User: This site on a NUDIX hydrolase domain-containing protein from Rhizobium mixes hydrophobic side chains with exposed backbone and charged groups. How does a minibinder cover the greasy parts while satisfying the polar ones?

The target sequence is: MATQSGLILFGLTAIVRTVDDQIIVTVRSLTAHQNPGALYLIGGYAEPCESDGPVDLFDEAKREVEEEIAVFDIDRSASYGVGLAYDPTFCHPELFLLMPSKSTATIIVAGAGNAPDRNEASQLLACPTGNFIDENGPFGSLPKTWSFIKARQFLQQHLF

The starting binder is: MSEAEEAEKLFLKAMEELLDKIDEKVDEAGPDAKIKDLDVEVQMDLEKGKGIVKAKAIIENGEKVDEIDDAYDEKLEKLQ

Predicted complex (target, then binder):
């Protein structure tokens, strides 16, 4: 029997790291209606109330990566959550995951256009891990979503 | 507010409390702690007055492994 109503959104942010040590970053188009030009990361939601049993949040995040950028080679055993936080705008929990891919950044960026859920209003960029976690790095004054900022903070904590 | 809406609020709060416990364990394990698995479950059956809110986690820090498996069962019966 389906749940009567309840909706718990569990946010997921995937920090996809390539075999050549790049972080996959998304940038919204300057013509987007929401957050034009903003930096963000692959992500989505799990809805535990809509499932008949436990929801594996790692599998859900992996599905989001597959659907949004057509990367099917995330190494589950090498993946880990770098932190949990509550989204201050939408008031739901969010799991932040480092998700290593066995592909290079060039292959991922070139192949993302084939993803069924690829957002035409955004671009993929690849950024060396060291530049991603550096608050003074190449992303300087560009707007950033909360999840991008938190992901950077959590990942920096784990790598140093 | 309907009974279903009240139950949803209680379940959301219970899930937040379970996740806060996980956060506390991660903080206690230290800055190098890794969440290696996190499963969540919410099942509600208001007609039977039963429900489950569960969180299961595996947290590693080097060789140390902590497992969390906490649940709030049958919490809906207390709404009446």
């Amino acid at each position: 029997m389906a749940t009567q109503s309840g909706l718990i959104l569990f946010g997921l942010t995937a920090i996809v790291r390539t075999v050549d040590d790049q972080i996959i970053v998304t940038v919204r188009s300057l013509t987007a209606h929401q957050n034009p030009g903003a930096l963000y990361l692959i992500g989505g939601y799990a809805e535990p109330c809509e499932s008949d049993g436990p929801v594996d949040l790692f599998d859900e995040a992996k599905r989001e990566v597959e659907e949004e950028i057509a990367v099917f080679d995330i190494d589950r055993s090498a993946s880990y959550g770098v932190g949990l936080a509550y989204d201050p705008t939408f008031c739901h929990p969010e799991l932040f995951l480092l998700m290593p891919s066995k592909s290079t950044a060039t292959i991922i960026v070139a192949g993302a256009g084939n993803a069924p859920d690829r957002n035409e209003a955004s671009q993929l960029l690849a950024c060396p891990t060291g530049n991603f976690i550096d608050e003074n790095g190449p992303f300087g004054s560009l707007p950033k979503t909360w999840s991008f900022i938190k992901a950077r903070q959590f990942l920096q904590q784990h790598l140093f | 507010m309907s009974e279903a809406e009240e139950a949803e609020k209680l379940f959301l709060k219970a899930m937040e409390e379970l996740l806060d416990k996980i956060d506390e364990k991660v903080d206690e394990a230290g800055p190098d702690a890794k969440i290696k698995d996190l499963d969540v479950e919410v099942q509600m059956d208001l007609e039977k007055g039963k429900g489950i809110v569960k969180a299961k986690a595996i947290i590693e820090n080097g060789e140390k492994v902590d497992e969390i498996d906490d649940a709030y069962d049958e919490k809906l019966e207390k709404l009446q």

Model: The starting design lays its first helix and first strand across the site. The strand makes backbone hydrogen bonds with the target's Val55, Leu57 and Gly81, while the helix rests on the target's Phe10, Leu84, Tyr86 and Pro93. Every structure and outcome here is computed, with no binder made or measured. Each round modifies the current lead, initially this design, and is compared with it.

User: The binder's Ile35 packs against the target's Gly81 and Leu84, while Met44 has no steady contact. What's the likely effect of I35V+M44Q?

Model: Likely no real change in predicted binding, so the lead stays. Val35 keeps the backbone bond to the target's Gly81 but loses the packing, and Gln44 only grazes the target's Glu50. A smaller branched side chain seems tolerable at 35.

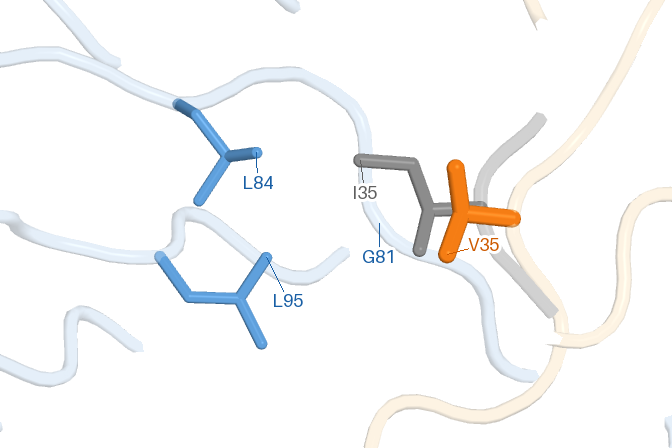
I35V beside the target's Gly81, Leu84 and Leu95, with the old side chain gray, the new one orange and target residues blue. Here and below, any dashes link polar atoms that lie close in one sampled model; only those that persist from model to model count as bonds in the text.

User: The binder's Glu8 grazes the target's Ser5 and Gly6, and Lys36 hydrogen-bonds with the target's Arg76, Ser77 and Ser79. Would E8K+K36R bind any differently?

Model: Essentially no differently, by prediction, and neither is kept. Arg36 preserves those bonds, as a similar long cation might, and adds packing on the target's Tyr80. Lys8 reaches the target's Leu7.

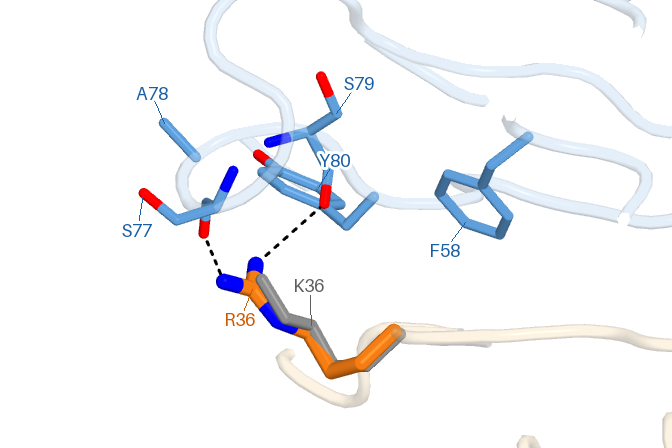
K36R near the target's Ser77, Ser79 and Tyr80.

User: E8Q+D23R+I35K changes the binder's Glu8 and Ile35 again, plus Asp23, which brushes the target's Leu84. Is this variant predicted to bind less well?

Model: Yes, far weaker binding is predicted, and no reliable pose emerges. Lys35 would bring charge to a nonpolar contact, a plausible cause, though the substitutions can't be separated.

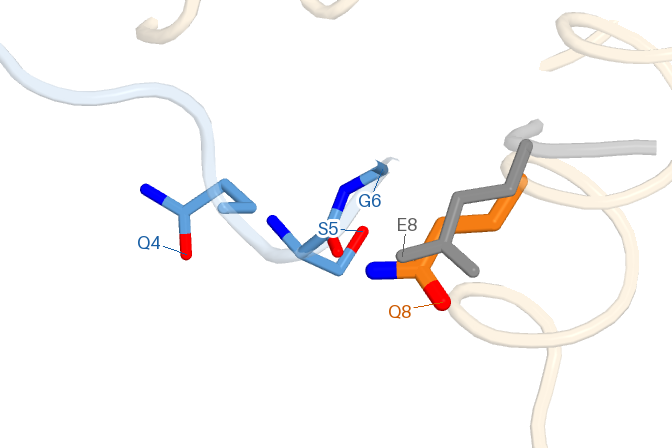
E8Q, overlaid on the earlier pose, near the target's Gln4, Ser5 and Gly6.

User: The binder's Ile22 rests on the target's Leu84, Leu38 rests on its Leu57 and Leu95, and Glu8 remains peripheral. Is E8T+I22M+L38W bad news for binding?

Model: Yes, predicted binding suffers badly, and the binder can't be placed with confidence. Tryptophan may be too bulky for a spot where the strand also hydrogen-bonds to the target's Leu57 backbone.

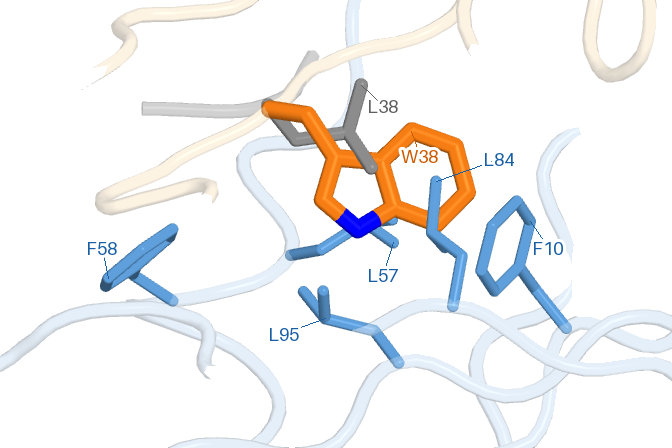
L38W, overlaid on the earlier pose, among the target's Phe10, Leu57 and Leu95.

User: The binder's Val40 packs on the target's Phe10, Pro48 and Leu57, and Pro31 has no steady contact. How does E8T+P31L+V40Y rate?

Model: Harmful to binding, by prediction. Tyr40 keeps valine's partners, adds packing on the target's Val55 and hydrogen-bonds to its Ala46 backbone. Thr8 meets the target's Leu7, and Leu31 grazes its Gln157 and His158. However, the binder's Val42 loses the target's Cys49, so the rigid ring may unsettle neighboring packing.

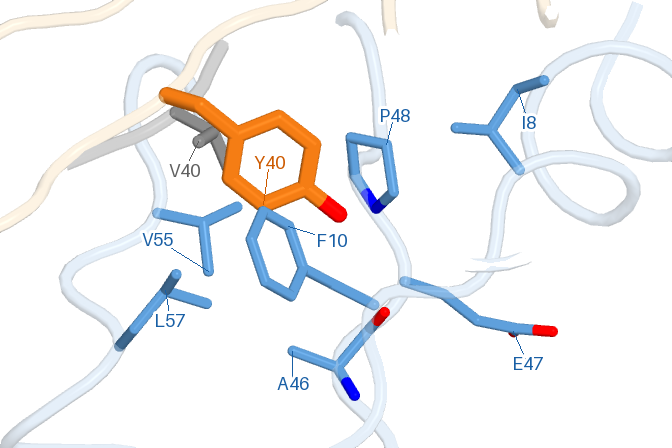
V40Y among the target's Phe10, Ala46, Pro48, Val55 and Leu57.

User: The binder's Leu12 skims the target's Leu7. Say whether E8V+L12F+L38R, which also replaces Glu8 and the packed Leu38, raises binding.

Model: It doesn't; predicted binding falls steeply, leaving no trustworthy pose. Arginine at 38 would put a charge among the target's leucines, where little could replace its lost water. That is a likely cause, though not an isolated one.

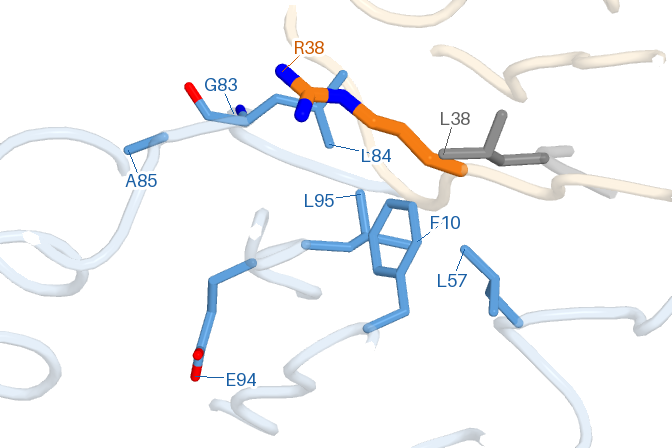
L38R, overlaid on the earlier pose, near the target's Phe10, Leu57 and Leu95.

User: The binder's Glu8 and Leu12 both lightly touch the target's N-terminal loop. What's the likely effect of E8M+L12A?

Model: A gain in binding is predicted, and this becomes the current lead. Met8 packs along the target's Gly6, Leu7 and Ile8, while Ala12 just reaches that isoleucine. A flexible nonpolar chain probably suits this greasy loop better than a carboxylate, and alanine may make room.

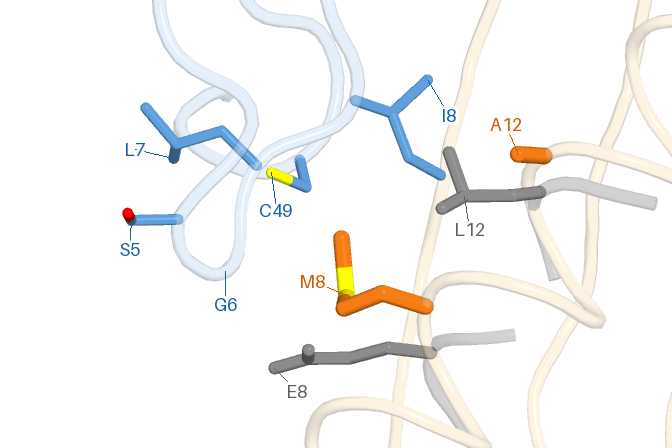
E8M+L12A beside the target's Gly6, Leu7, Ile8 and Cys49.

User: The binder's Asp32 grazes the target's His158, and Val40 sits against its Phe10, Pro48 and Leu57. Would D32L+V40S bind any differently?

Model: Yes, much more weakly in the model. Leu32 packs on the target's His158, but Ser40 retains only the backbone bond to its Val55. The binder also loses packing on the target's Ile8 and Tyr86. Serine is probably too small and polar for this hydrophobic patch.

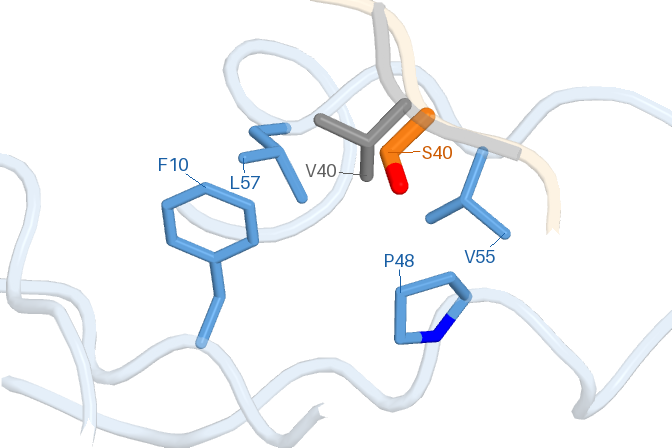
V40S facing the target's Phe10, Pro48, Val55 and Leu57.

User: Next to Val40, the binder's Glu41 lies on the target's Gly53 and Pro54. Is V40R+E41R expected to bind less well?

Model: Yes, much weaker binding is predicted, with no dependable pose. Forcing a charge into valine's hydrophobic seat is the likelier problem, although the charge reversal at 41 could contribute.

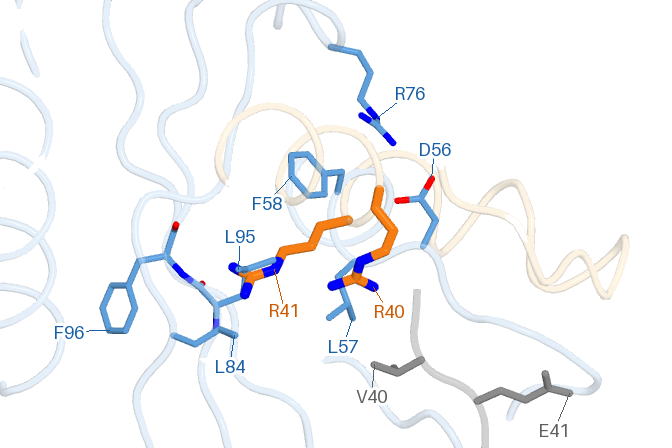
V40R+E41R, overlaid on the earlier pose, with the target's Asp56, Leu57, Phe58 and Arg76.

User: The binder's Phe11 packs on the target's Ile8, and Asp23 brushes its Leu84. Is F11L+D23M bad news?

Model: No, good news: predicted binding rises, and both substitutions join the current lead. Met23 packs on the target's Leu84 and Tyr86, while Leu11 only skims its Ile8. The binder's Met8 gains the target's Cys49, though Ile22 and Ile35 ease off its Leu84. Covering nonpolar surface with methionine instead of aspartate plausibly helps, but the credit belongs to the pair.

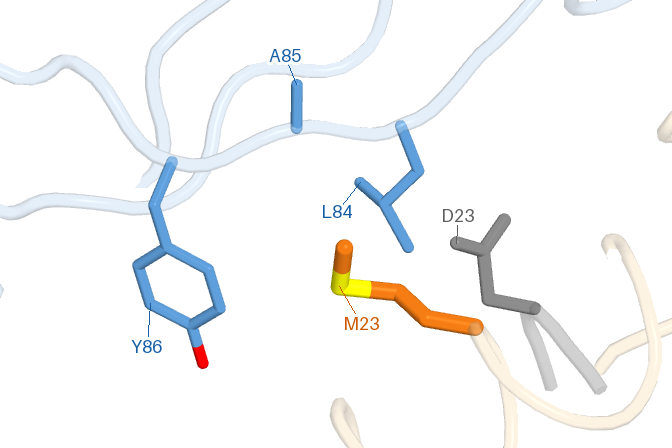
D23M beside the target's Leu84, Ala85 and Tyr86.

User: The binder's Ile22 now only brushes the target's Leu84, and Asp39 sits near the like-charged Asp56 of the target. Rate I22Y+D39H.

Model: Neutral for predicted binding, so the lead is unchanged. His39 removes the charge clash and packs on the target's Pro54, Val55 and Asp56, while Tyr22 stays marginal. The contacts don't explain why no gain follows.

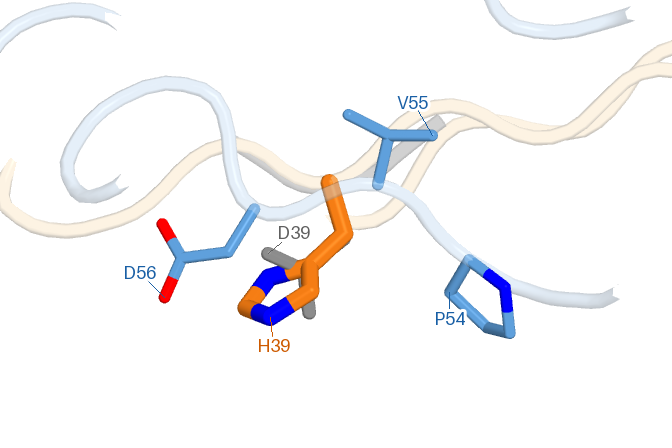
D39H near the target's Pro54, Val55 and Asp56.

User: The binder's Ala33 backbone hydrogen-bonds to the target's His158, and Ile35 packs on its Gly81 and Gly83. Does A33M+I35K raise binding?

Model: It doesn't; it sharply lowers predicted binding, and no convincing pose remains. Both variants carrying Lys35 fare this way, which suggests charge is unwelcome there, although Met33 could also crowd the interface.

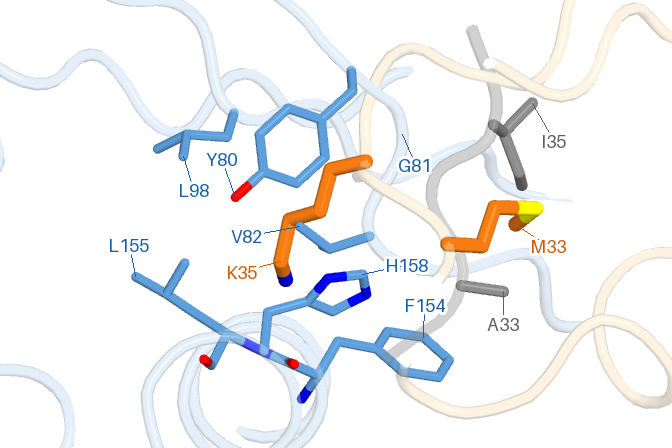
A33M+I35K, overlaid on the earlier pose, near the target's Tyr80, Gly81 and His158.

User: The binder's Glu16 lies against the target's Tyr86, and Leu38 now touches its Phe10, Leu57 and Leu95. What's the likely effect of E16M+L38E?

Model: A large loss in binding is expected, without a credible pose. Tryptophan, arginine and glutamate at 38 all accompany this result. None is tried alone, but the pattern suggests a snug hydrophobic pocket that rejects bulk and either charge.

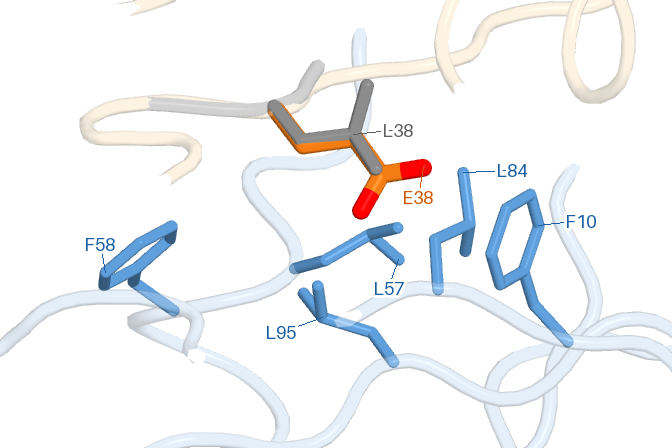
L38E, overlaid on the earlier pose, among the target's Phe10, Leu57 and Leu95.

User: The binder's Leu11 skims the target's Ile8, Glu41 lies on its Gly53 and Pro54, and Val42 packs on its Ile8, Pro48 and Cys49. Would L11E+E41D+V42T bind any differently?

Model: Yes, far more weakly, by prediction. Asp41 keeps its partners, but Thr42 holds only the target's Cys49. Glu11 moves against the target's Ile8, while the binder's Met8 and Ala12 lose it. Polar groups probably disrupt the hydrophobic cluster around that isoleucine.

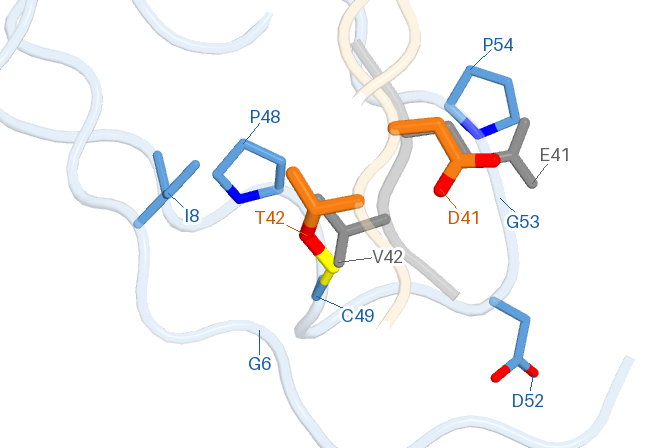
E41D+V42T near the target's Ile8, Pro48, Cys49, Gly53 and Pro54.

User: The binder's Met8 covers the target's Gly6, Leu7, Ile8 and Cys49, and Val40 still meets its Phe10, Pro48 and Leu57. Is M8Q+V40S predicted to bind less well than the current lead?

Model: Yes, weaker binding is predicted. Gln8 merely brushes the loop, and Ser40 touches the target's Phe10 and Pro48 but misses Leu57. Both substitutions give up nonpolar packing, so either could be responsible.

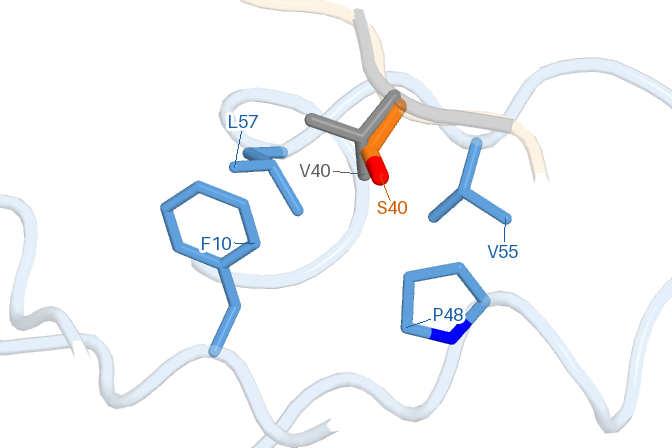
V40S near the target's Phe10, Pro48, Val55 and Leu57.

User: I35M+V40A swaps the binder's Ile35, on the target's Gly81 and Gly83, and Val40, on the Phe10 patch, for other nonpolar residues. Is that bad news?

Model: Yes, modelled binding suffers. Met35 leaves the glycine packing for the target's Phe58, and the binder's Met23 loses the target's Tyr86. Ala40, like serine, falls short of the target's Leu57, hinting that position 40 needs reach as well as hydrophobicity.

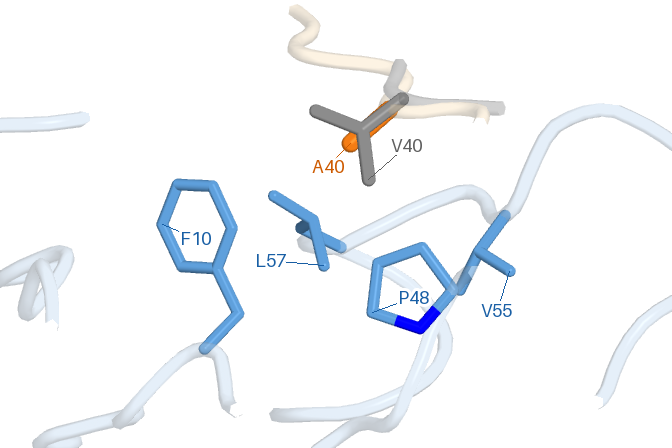
V40A facing the target's Phe10, Pro48, Val55 and Leu57.

User: The binder's Leu19 packs on the target's Phe10 and Pro93. How does L19Y+I35M rate, with Ile35 again replaced?

Model: Harmful to predicted binding. Tyr19 hydrogen-bonds to the target's Leu84 backbone and spreads over Leu84, Ala85, Tyr86 and Pro93, but abandons Phe10. Met35 again turns to the target's Phe58, and the binder's Met23 again loses the target's Tyr86. That repetition casts suspicion on Met35 without clearing the tyrosine.

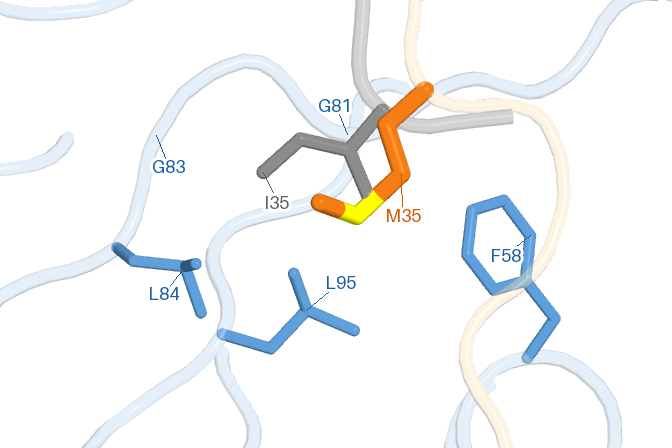
I35M near the target's Phe58, Gly81, Gly83 and Leu84.

User: The binder's Glu16 touches the target's Tyr86, while Leu19 and Val40 share its Phe10. Say whether E16D+L19V+V40M raises binding.

Model: It does, according to the prediction, and all three are kept. Asp16 packs on the target's Met1 and Tyr86 and gains a backbone hydrogen bond to that tyrosine. Val19 and Met40 retain their predecessors' partners. The binder's Met15 settles onto the target's Phe10 and Pro93, and Asp20 hydrogen-bonds to its Tyr86. Shorter side chains may let the helix seat better while flexible methionine fills the patch, but their separate contributions are unknown.

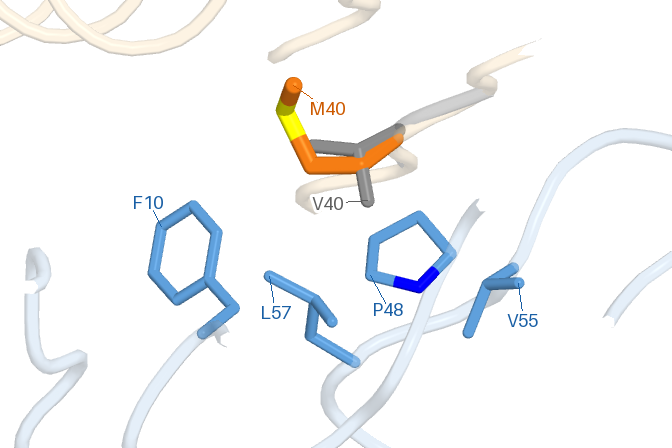
V40M among the target's Phe10, Pro48, Val55 and Leu57.

User: Which design comes out best overall?

Model: The one carrying E8M+F11L+L12A+E16D+L19V+D23M+V40M. It is predicted to bind far better than the starting design, with a confidently modelled interface.

Its sequence is: MSEAEEAMKLLAKAMDELVDKIMEKVDEAGPDAKIKDLDMEVQMDLEKGKGIVKAKAIIENGEKVDEIDDAYDEKLEKLQ

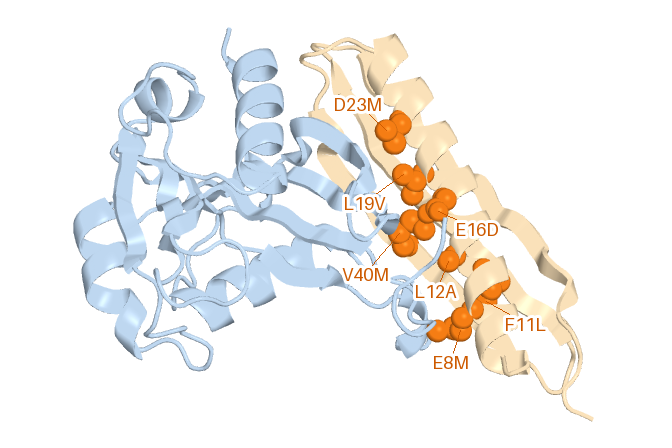
The final complex, with the target pale blue, the binder pale orange and side chains that differ from the start as orange spheres.

User: So what does this target want from a binder?

Model: The predictions favor a strand that keeps its backbone bonds to the target's Val55, Leu57 and Gly81 and presents well-fitted nonpolar side chains. In the binder, that means isoleucine or valine at 35, leucine at 38, methionine or valine at 40, and valine at 42.

On the helix, they favor methionine at 8 for the target's N-terminal loop and at 23 for its Leu84 and Tyr86, with Met15 and a modest aliphatic residue at 19 over its Phe10 and Pro93. Polar contacts complete the interface: the binder's Asp16 and Asp20 with the target's Tyr86, and its Lys36 and Asp37 with the target's Arg76.

They disfavor charge at binder positions 35, 38 and 40, large aromatics at 19, 38 and 40, methionine at 35, serine or alanine at 40, and added polarity around the target's Ile8. These preferences are inferred from combined substitutions, and extra contacts alone don't guarantee better predicted binding.